The target was a contact-dependent growth inhibition system immunity protein from Nocardioides. Its site was a patch of helices and loops, where alanines and tyrosines lay among polar, often acidic, side chains.

Target sequence: MEAELLRQLMAAYFHEDFQDVYGGVWETIDAFVADDPAESVLLPDEIAAVLAEFPTEEATAGYVISLGCCYQPQPNDGGYRGWLAEIARRVSSAVGGARPV

Starting nanobody (VHH): QVQLVESGGGLVQAEGSLRLSCLVSGDTSRIALMGWYRQAPGKQREFVARIFRNGDIEYADSVRGRFTISKDNSKKTLYLQMGSLQPEDTAVYYCRLMGYGGYWGQGTQVTVSS

Folding the sequences together gives this model.
Amino acid sequence: MEAELLRQLMAAYFHEDFQDVYGGVWETIDAFVADDPAESVLLPDEIAAVLAEFPTEEATAGYVISLGCCYQPQPNDGGYRGWLAEIARRVSSAVGGARPV
Amino acid sequence: QVQLVESGGGLVQAEGSLRLSCLVSGDTSRIALMGWYRQAPGKQREFVARIFRNGDIEYADSVRGRFTISKDNSKKTLYLQMGSLQPEDTAVYYCRLMGYGGYWGQGTQVTVSS
Repeated sequence: MEAELLRQLMAAYFHEDFQDVYGGVWETIDAFVADDPAESVLLPDEIAAVLAEFPTEEATAGYVISLGCCYQPQPNDGGYRGWLAEIARRVSSAVGGARPV
Repeated sequence: QVQLVESGGGLVQAEGSLRLSCLVSGDTSRIALMGWYRQAPGKQREFVARIFRNGDIEYADSVRGRFTISKDNSKKTLYLQMGSLQPEDTAVYYCRLMGYGGYWGQGTQVTVSS
């Protein structure tokens, strides 16, 4: 599996300073999309593939942590799997249906 | 804040080599990801290679095995060593920084003749 955009998001945006730099979790997502909207169109498909390949919370968390993510989603917020699903939903909305043919 | 200046582009024959440089000026302690992108005439800009702060490296499939990304922190320089160049590698090559804001260089032209 190649999750190149997700690695970019986790390693390069959700670093140890992300709250100071972007303001919060969803502000970080907004910045990622704003920096390259055309490439970000592919992120929901990558997330879907990751959720399919890692079908448990533990496996998903292990994978996302291995990508370099410094943010730790809480269980009340749906954990890593819930967080990834919400990222995909928000990114799909933010790119306004601009999808490849 | 941060500025990027690419150099090292030029005209080269097929199967030749070039080394691109990207000089980073400003505060480089605040960089999470450095990379190279390229744009051929009439095409969208595409990813070529990137190197993360922790040293992890990713390549586009089209350049894997032919191109090598590296950095020299003491010189504040990102490199792209390009080997086995083909005419389809002809493009403007851009340096990019990400993670503490996004920055693009102005680009350097690489032209590969057959």

All structures and outcomes here came from computer predictions, not laboratory measurements. Residues are numbered sequentially along each chain, without an antibody numbering scheme. Each step edited the parent, meaning the best binder so far.

The first step was A32I, at a CDR1 alanine that rested against target A12. The modelled interface deteriorated, and the variant could not be placed with confidence. Isoleucine branches right beside the backbone and may have fitted poorly so near the target.

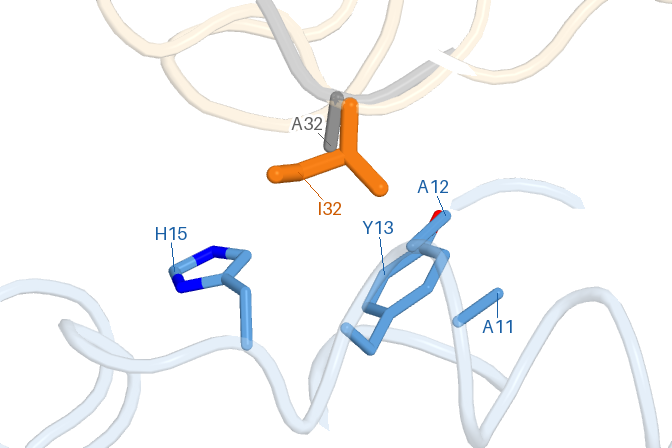
A32I laid onto the parent's pose, with the old side chain gray, the new one orange, and target A11, A12, Y13 and H15 blue. The close-ups each come from a single predicted structure, whose polar contacts are dashed; the discussion ignores those that don't recur across predictions.

L33E put a charge on the neighbouring position, where leucine lay against target Q8 and A12. Predicted affinity fell. No reliable pose emerged, but partly burying a carboxylate in place of a hydrophobic group was probably costly.

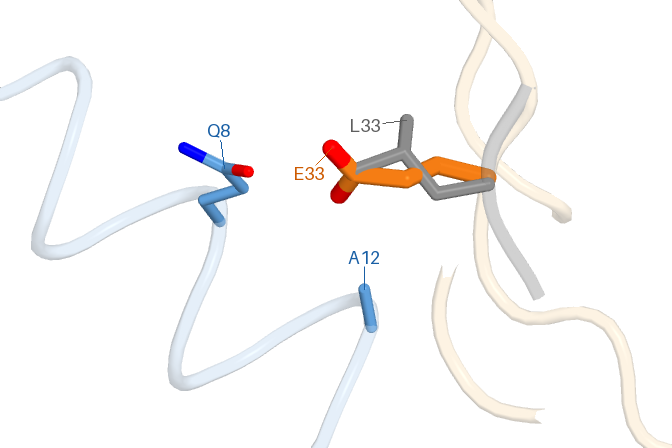
L33E laid onto the parent's pose, near target Q8 and A12.

In CDR3, G99L replaced a glycine whose backbone hydrogen-bonded to target H15 and Y22. The modelled interface deteriorated, leaving the pose uncertain. Such a close backbone approach may have required glycine's small size or flexibility.

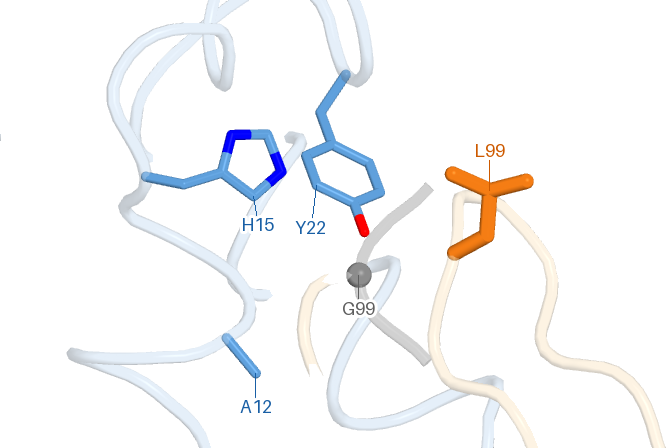
G99L overlaid on the parent's pose, with target A12, H15 and Y22.

E58D shortened a CDR2 glutamate that lay along target R7 and formed a salt bridge with it. Predicted affinity held about level, so the starting design remained the parent. Aspartate kept the bridge without the packing, and binder M98 lost contact with target Q8. Neither loss seemed to matter much.

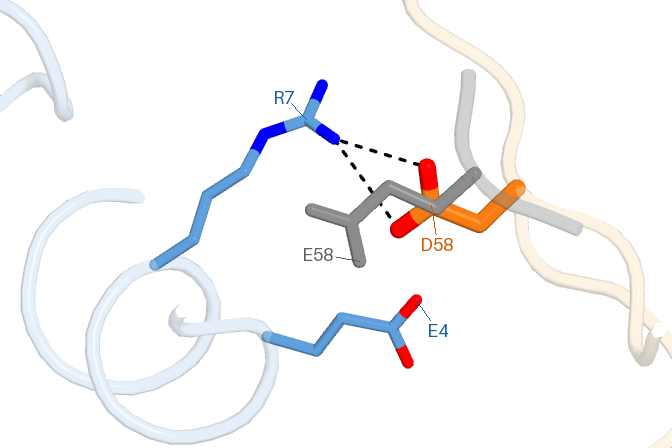
E58D with target E4 and R7.

M98K changed a CDR3 methionine that touched target Q8 and Y13. The modelled interface improved, and this variant became the parent. Lysine still lay against Y13, but also hydrogen-bonded to Q8 and formed a salt bridge with target E39. Its long carbon stem and charged tip probably suited an aromatic ring bordered by acid. The binder also shifted: its R30 reached target V21 and its A32 met target Y13, while its R53 left target E16 and its G99 and Y100 left target H15.

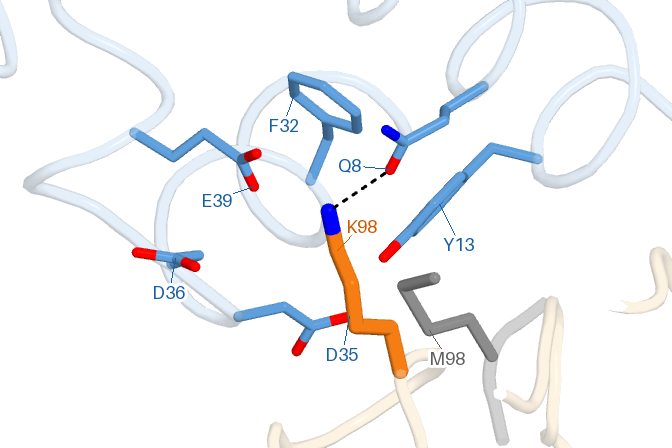
M98K among target Q8, Y13, F32, D35, D36 and E39.

R30Y+G101K altered two loops. In CDR1, R30 touched target V21 and hydrogen-bonded to its backbone; in CDR3, the backbone of G101 bonded to target D35. Predicted affinity was little changed, and neither edit was kept. Tyrosine preserved the V21 packing without the hydrogen bond, while lysine merely repeated glycine's backbone contact.

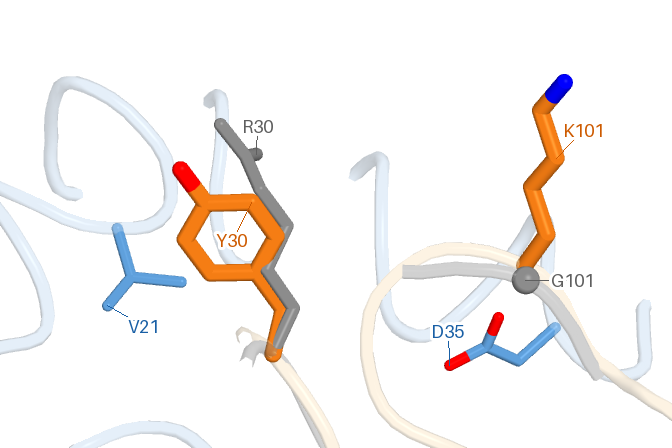
R30Y+G101K with target V21 and D35.

D56F exchanged a CDR2 aspartate, salt-bridged to target R7, for an aromatic ring. The modelled interface was about as good as before, and the parent stayed. Phenylalanine settled against target A11, perhaps making up for the lost charge pair.

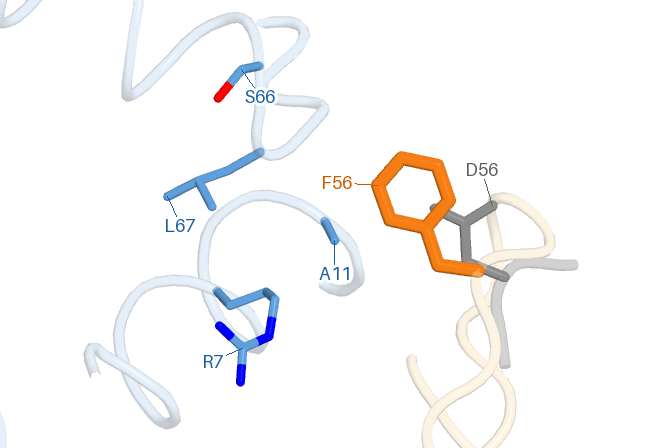
D56F near target R7, A11, S66 and L67.

F52Y added a hydroxyl to the CDR2 ring covering target R7, Q8, A11 and A12. Predicted affinity stayed level, and phenylalanine was retained. Tyrosine covered the same residues, although binder D56 lost its bridge to target R7. The ring itself seemed to do the work.

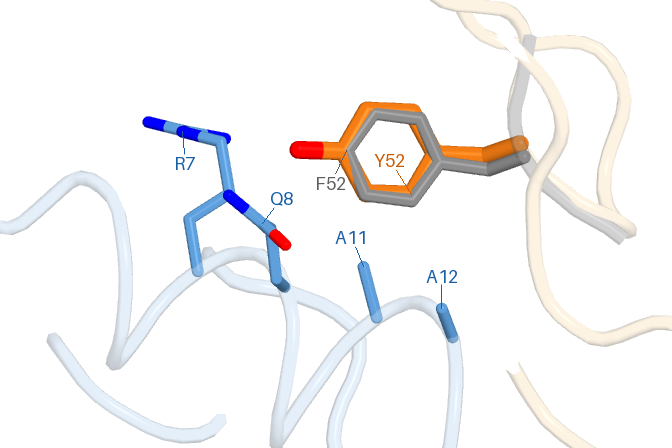
F52Y with target R7, Q8, A11 and A12.

A32M lengthened the CDR1 alanine, which in this parent touched target A12 and Y13. The modelled interface neither improved nor deteriorated, so alanine stayed. Methionine contacted target A12 and H15, and binder R50 gained packing against target Q8. A flexible, unbranched chain may have fitted where isoleucine did not, though the parents differed.

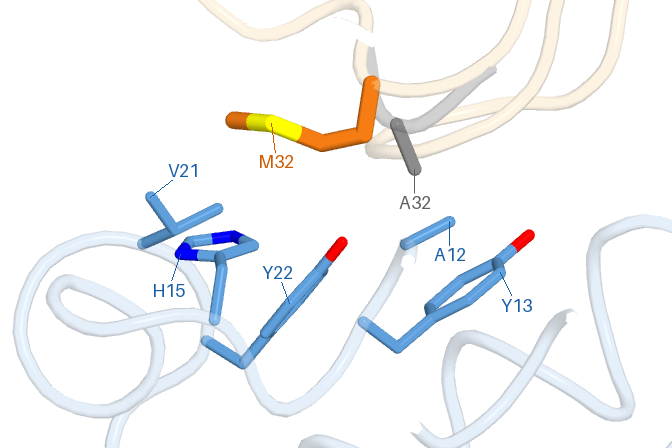
A32M among target A12, Y13, H15, V21 and Y22.

G101K was then tried alone, at the glycine whose backbone bonded to target D35. It left predicted affinity about the same and was not adopted. The backbone bond persisted and no salt bridge appeared, suggesting that a nearby acid was not enough to make a positive charge useful.

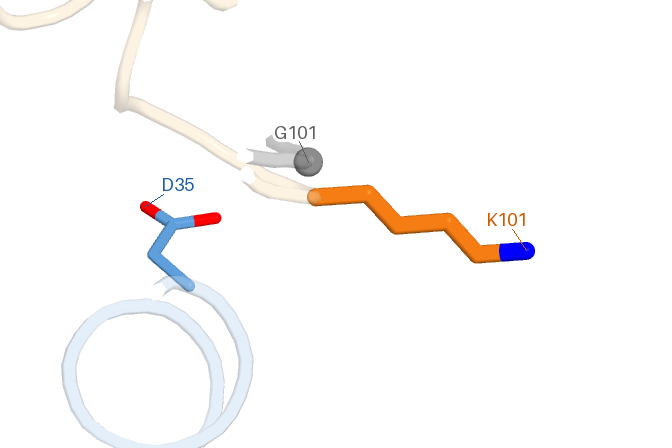
G101K beside target D35.

A32V+G102L enlarged both the alanine against target A12 and Y13 and a CDR3 glycine that only grazed target D35. Predicted affinity fell, with no dependable pose. Valine branches beside the backbone as isoleucine does, but either edit could have been responsible.

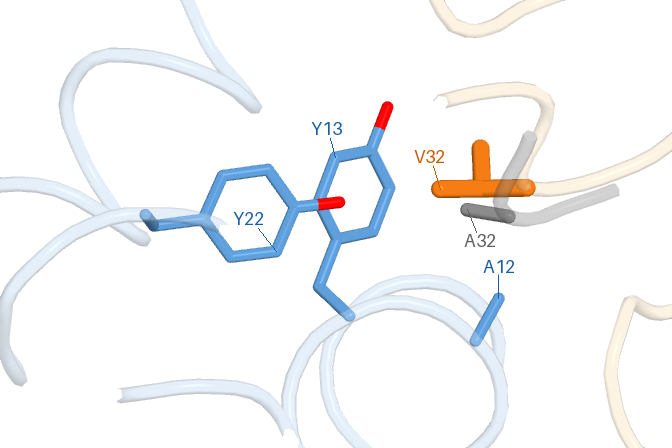
A32V with target A12, Y13 and Y22.

R30L replaced the CDR1 arginine that leaned on target V21 and bonded to its backbone. The modelled interface deteriorated, and the new contacts could not be read reliably. Losing the hydrogen bond was unlikely to be the whole reason, since tyrosine had also lost it; leucine may have reached V21 less well.

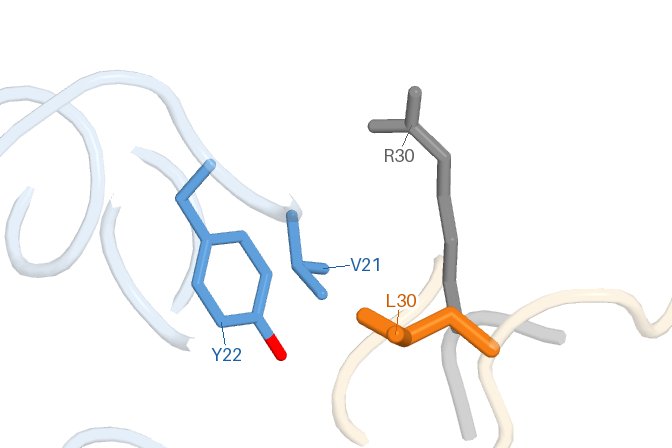
R30L laid onto the parent's pose, near target V21 and Y22.

G99V put a branched side chain on the CDR3 glycine, whose backbone in this parent bonded to target D35. Predicted affinity fell sharply. The binder had no trustworthy placement, again suggesting that this part of the loop could not accommodate a side chain.

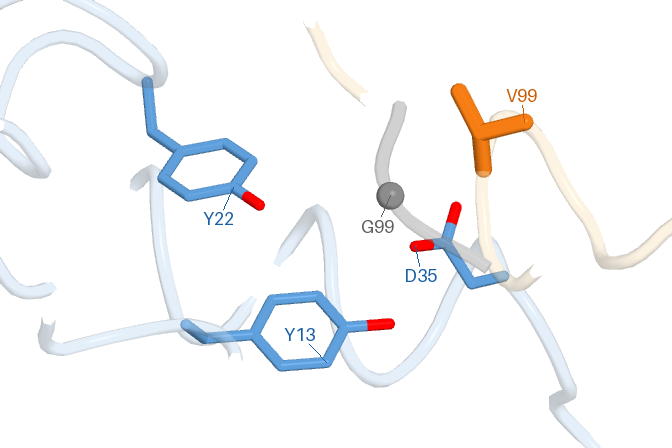
G99V with target Y13, Y22 and D35.

E58G removed the CDR2 side chain that formed a salt bridge with target R7. The modelled interface improved greatly, and the edit joined M98K in the parent. Glycine made no consistent contact itself, but the binder moved. Its framework F47 met target E4 and its R53 regained target E16, although its R50 came near the like charge of target R7. Binder R30 left target V21, and binder A32 left target Y13. Since aspartate had changed little, removing the side chain altogether may have freed the binder to settle into a better pose.

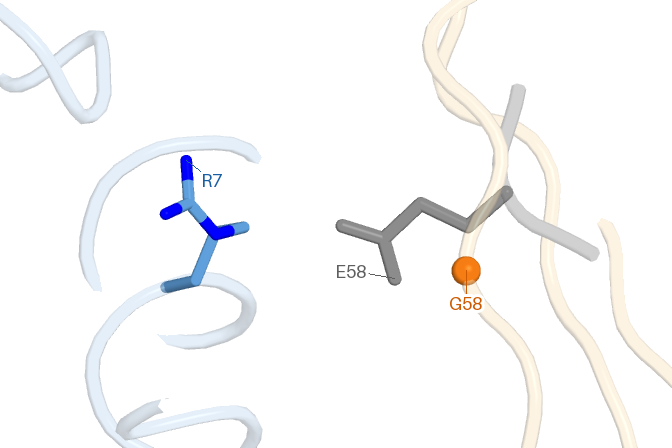
E58G beside target R7.

G99D introduced an acid at the glycine whose backbone once more bonded to target H15 and Y22. The modelled interface deteriorated severely, and no pose was convincing. Nearby target acids may have repelled it, but the leucine and valine results pointed to a more general need for glycine.

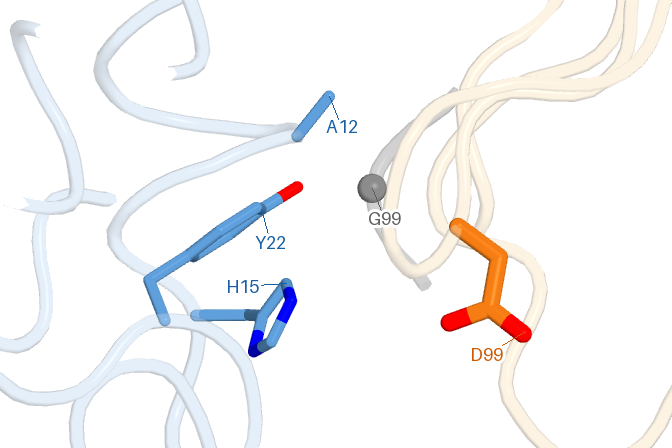
G99D overlaid on the parent's pose, with target A12, H15 and Y22.

R30K+L33M changed two CDR1 residues: the arginine, by then salt-bridged to target D17, and the leucine against target Q8 and A12. Predicted affinity rose, and both edits were carried forward. Lysine only brushed D17, while methionine kept leucine's partners. These contacts did not explain the gain, and neither edit was tested alone.

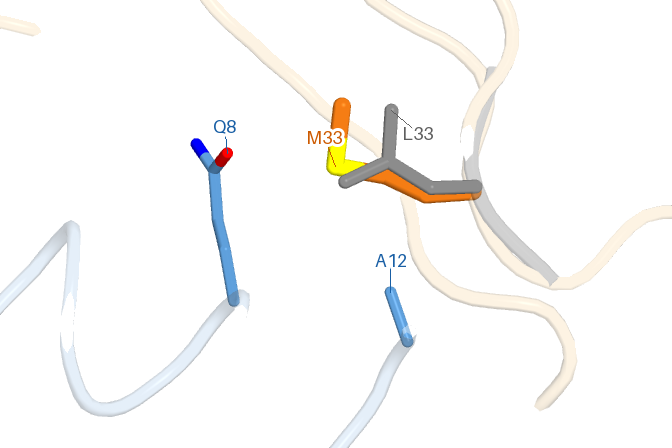
L33M with target Q8 and A12.

D56Y placed a ring at the CDR2 aspartate, which no longer had any lasting contact with the target. A large fall in predicted affinity followed, and the pose became uncertain. The contacts offered no explanation. Phenylalanine had been tolerated in an earlier parent, so the changed pose or the extra hydroxyl may have mattered.

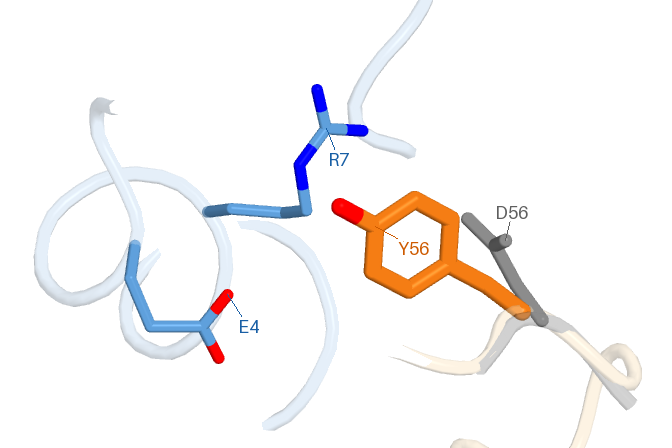
D56Y laid onto the parent's pose, near target E4 and R7.

K98R swapped the CDR3 lysine that engaged target Q8, Y13 and E39 for another basic residue. Predicted affinity was essentially unchanged, and lysine stayed. Arginine kept those partners and added a hydrogen bond to target Y13, packing against target F32 and a salt bridge with target D35. Binder G101 gained a backbone bond to target Y22, while binder R96 traded its bridge to target D36 and its bond to the D35 backbone for a bridge to D35. A long, positive side chain apparently sufficed, with little to gain from extra contacts.

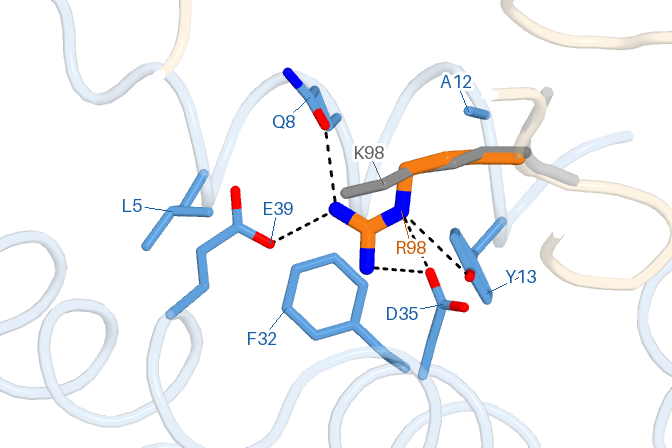
K98R among target Q8, Y13, F32, D35 and E39.

The best design overall carried R30K+L33M+E58G+M98K. Its modelled interface was confidently placed and greatly improved over the start.

Final sequence: QVQLVESGGGLVQAEGSLRLSCLVSGDTSKIAMMGWYRQAPGKQREFVARIFRNGDIGYADSVRGRFTISKDNSKKTLYLQMGSLQPEDTAVYYCRLKGYGGYWGQGTQVTVSS

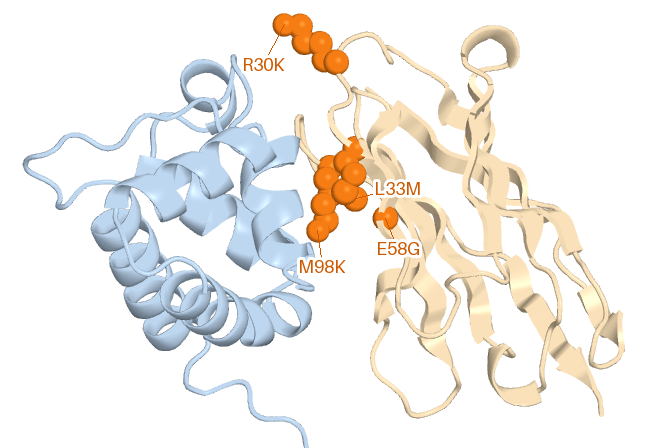
The whole final complex, with the target pale blue, the binder pale orange and the side chains that differ from the start as orange spheres.

For this target, the predictions favored hydrophobic cover over its Q8, A11 and A12, supplied by binder A32, M33 and an aromatic ring at 52. In CDR3 they favored a long, positive side chain at 98, reaching target Q8, Y13 and E39, and glycine at 99, with its backbone against target H15 and Y22. Glycine was also preferred at binder position 58, even at the price of a salt bridge. Other contacts were present but never tested by an edit: binder R96 with target D35, D36 and E39, binder R53 with target E16, and binder Y100 with target H15, D17 and V21.

On the binder, the predictions argued against replacing G99, placing an acid at 33 and, probably, branching beside the backbone at 32. Leucine at 30 and tyrosine at 56 were also disfavored in the parents where they were tried.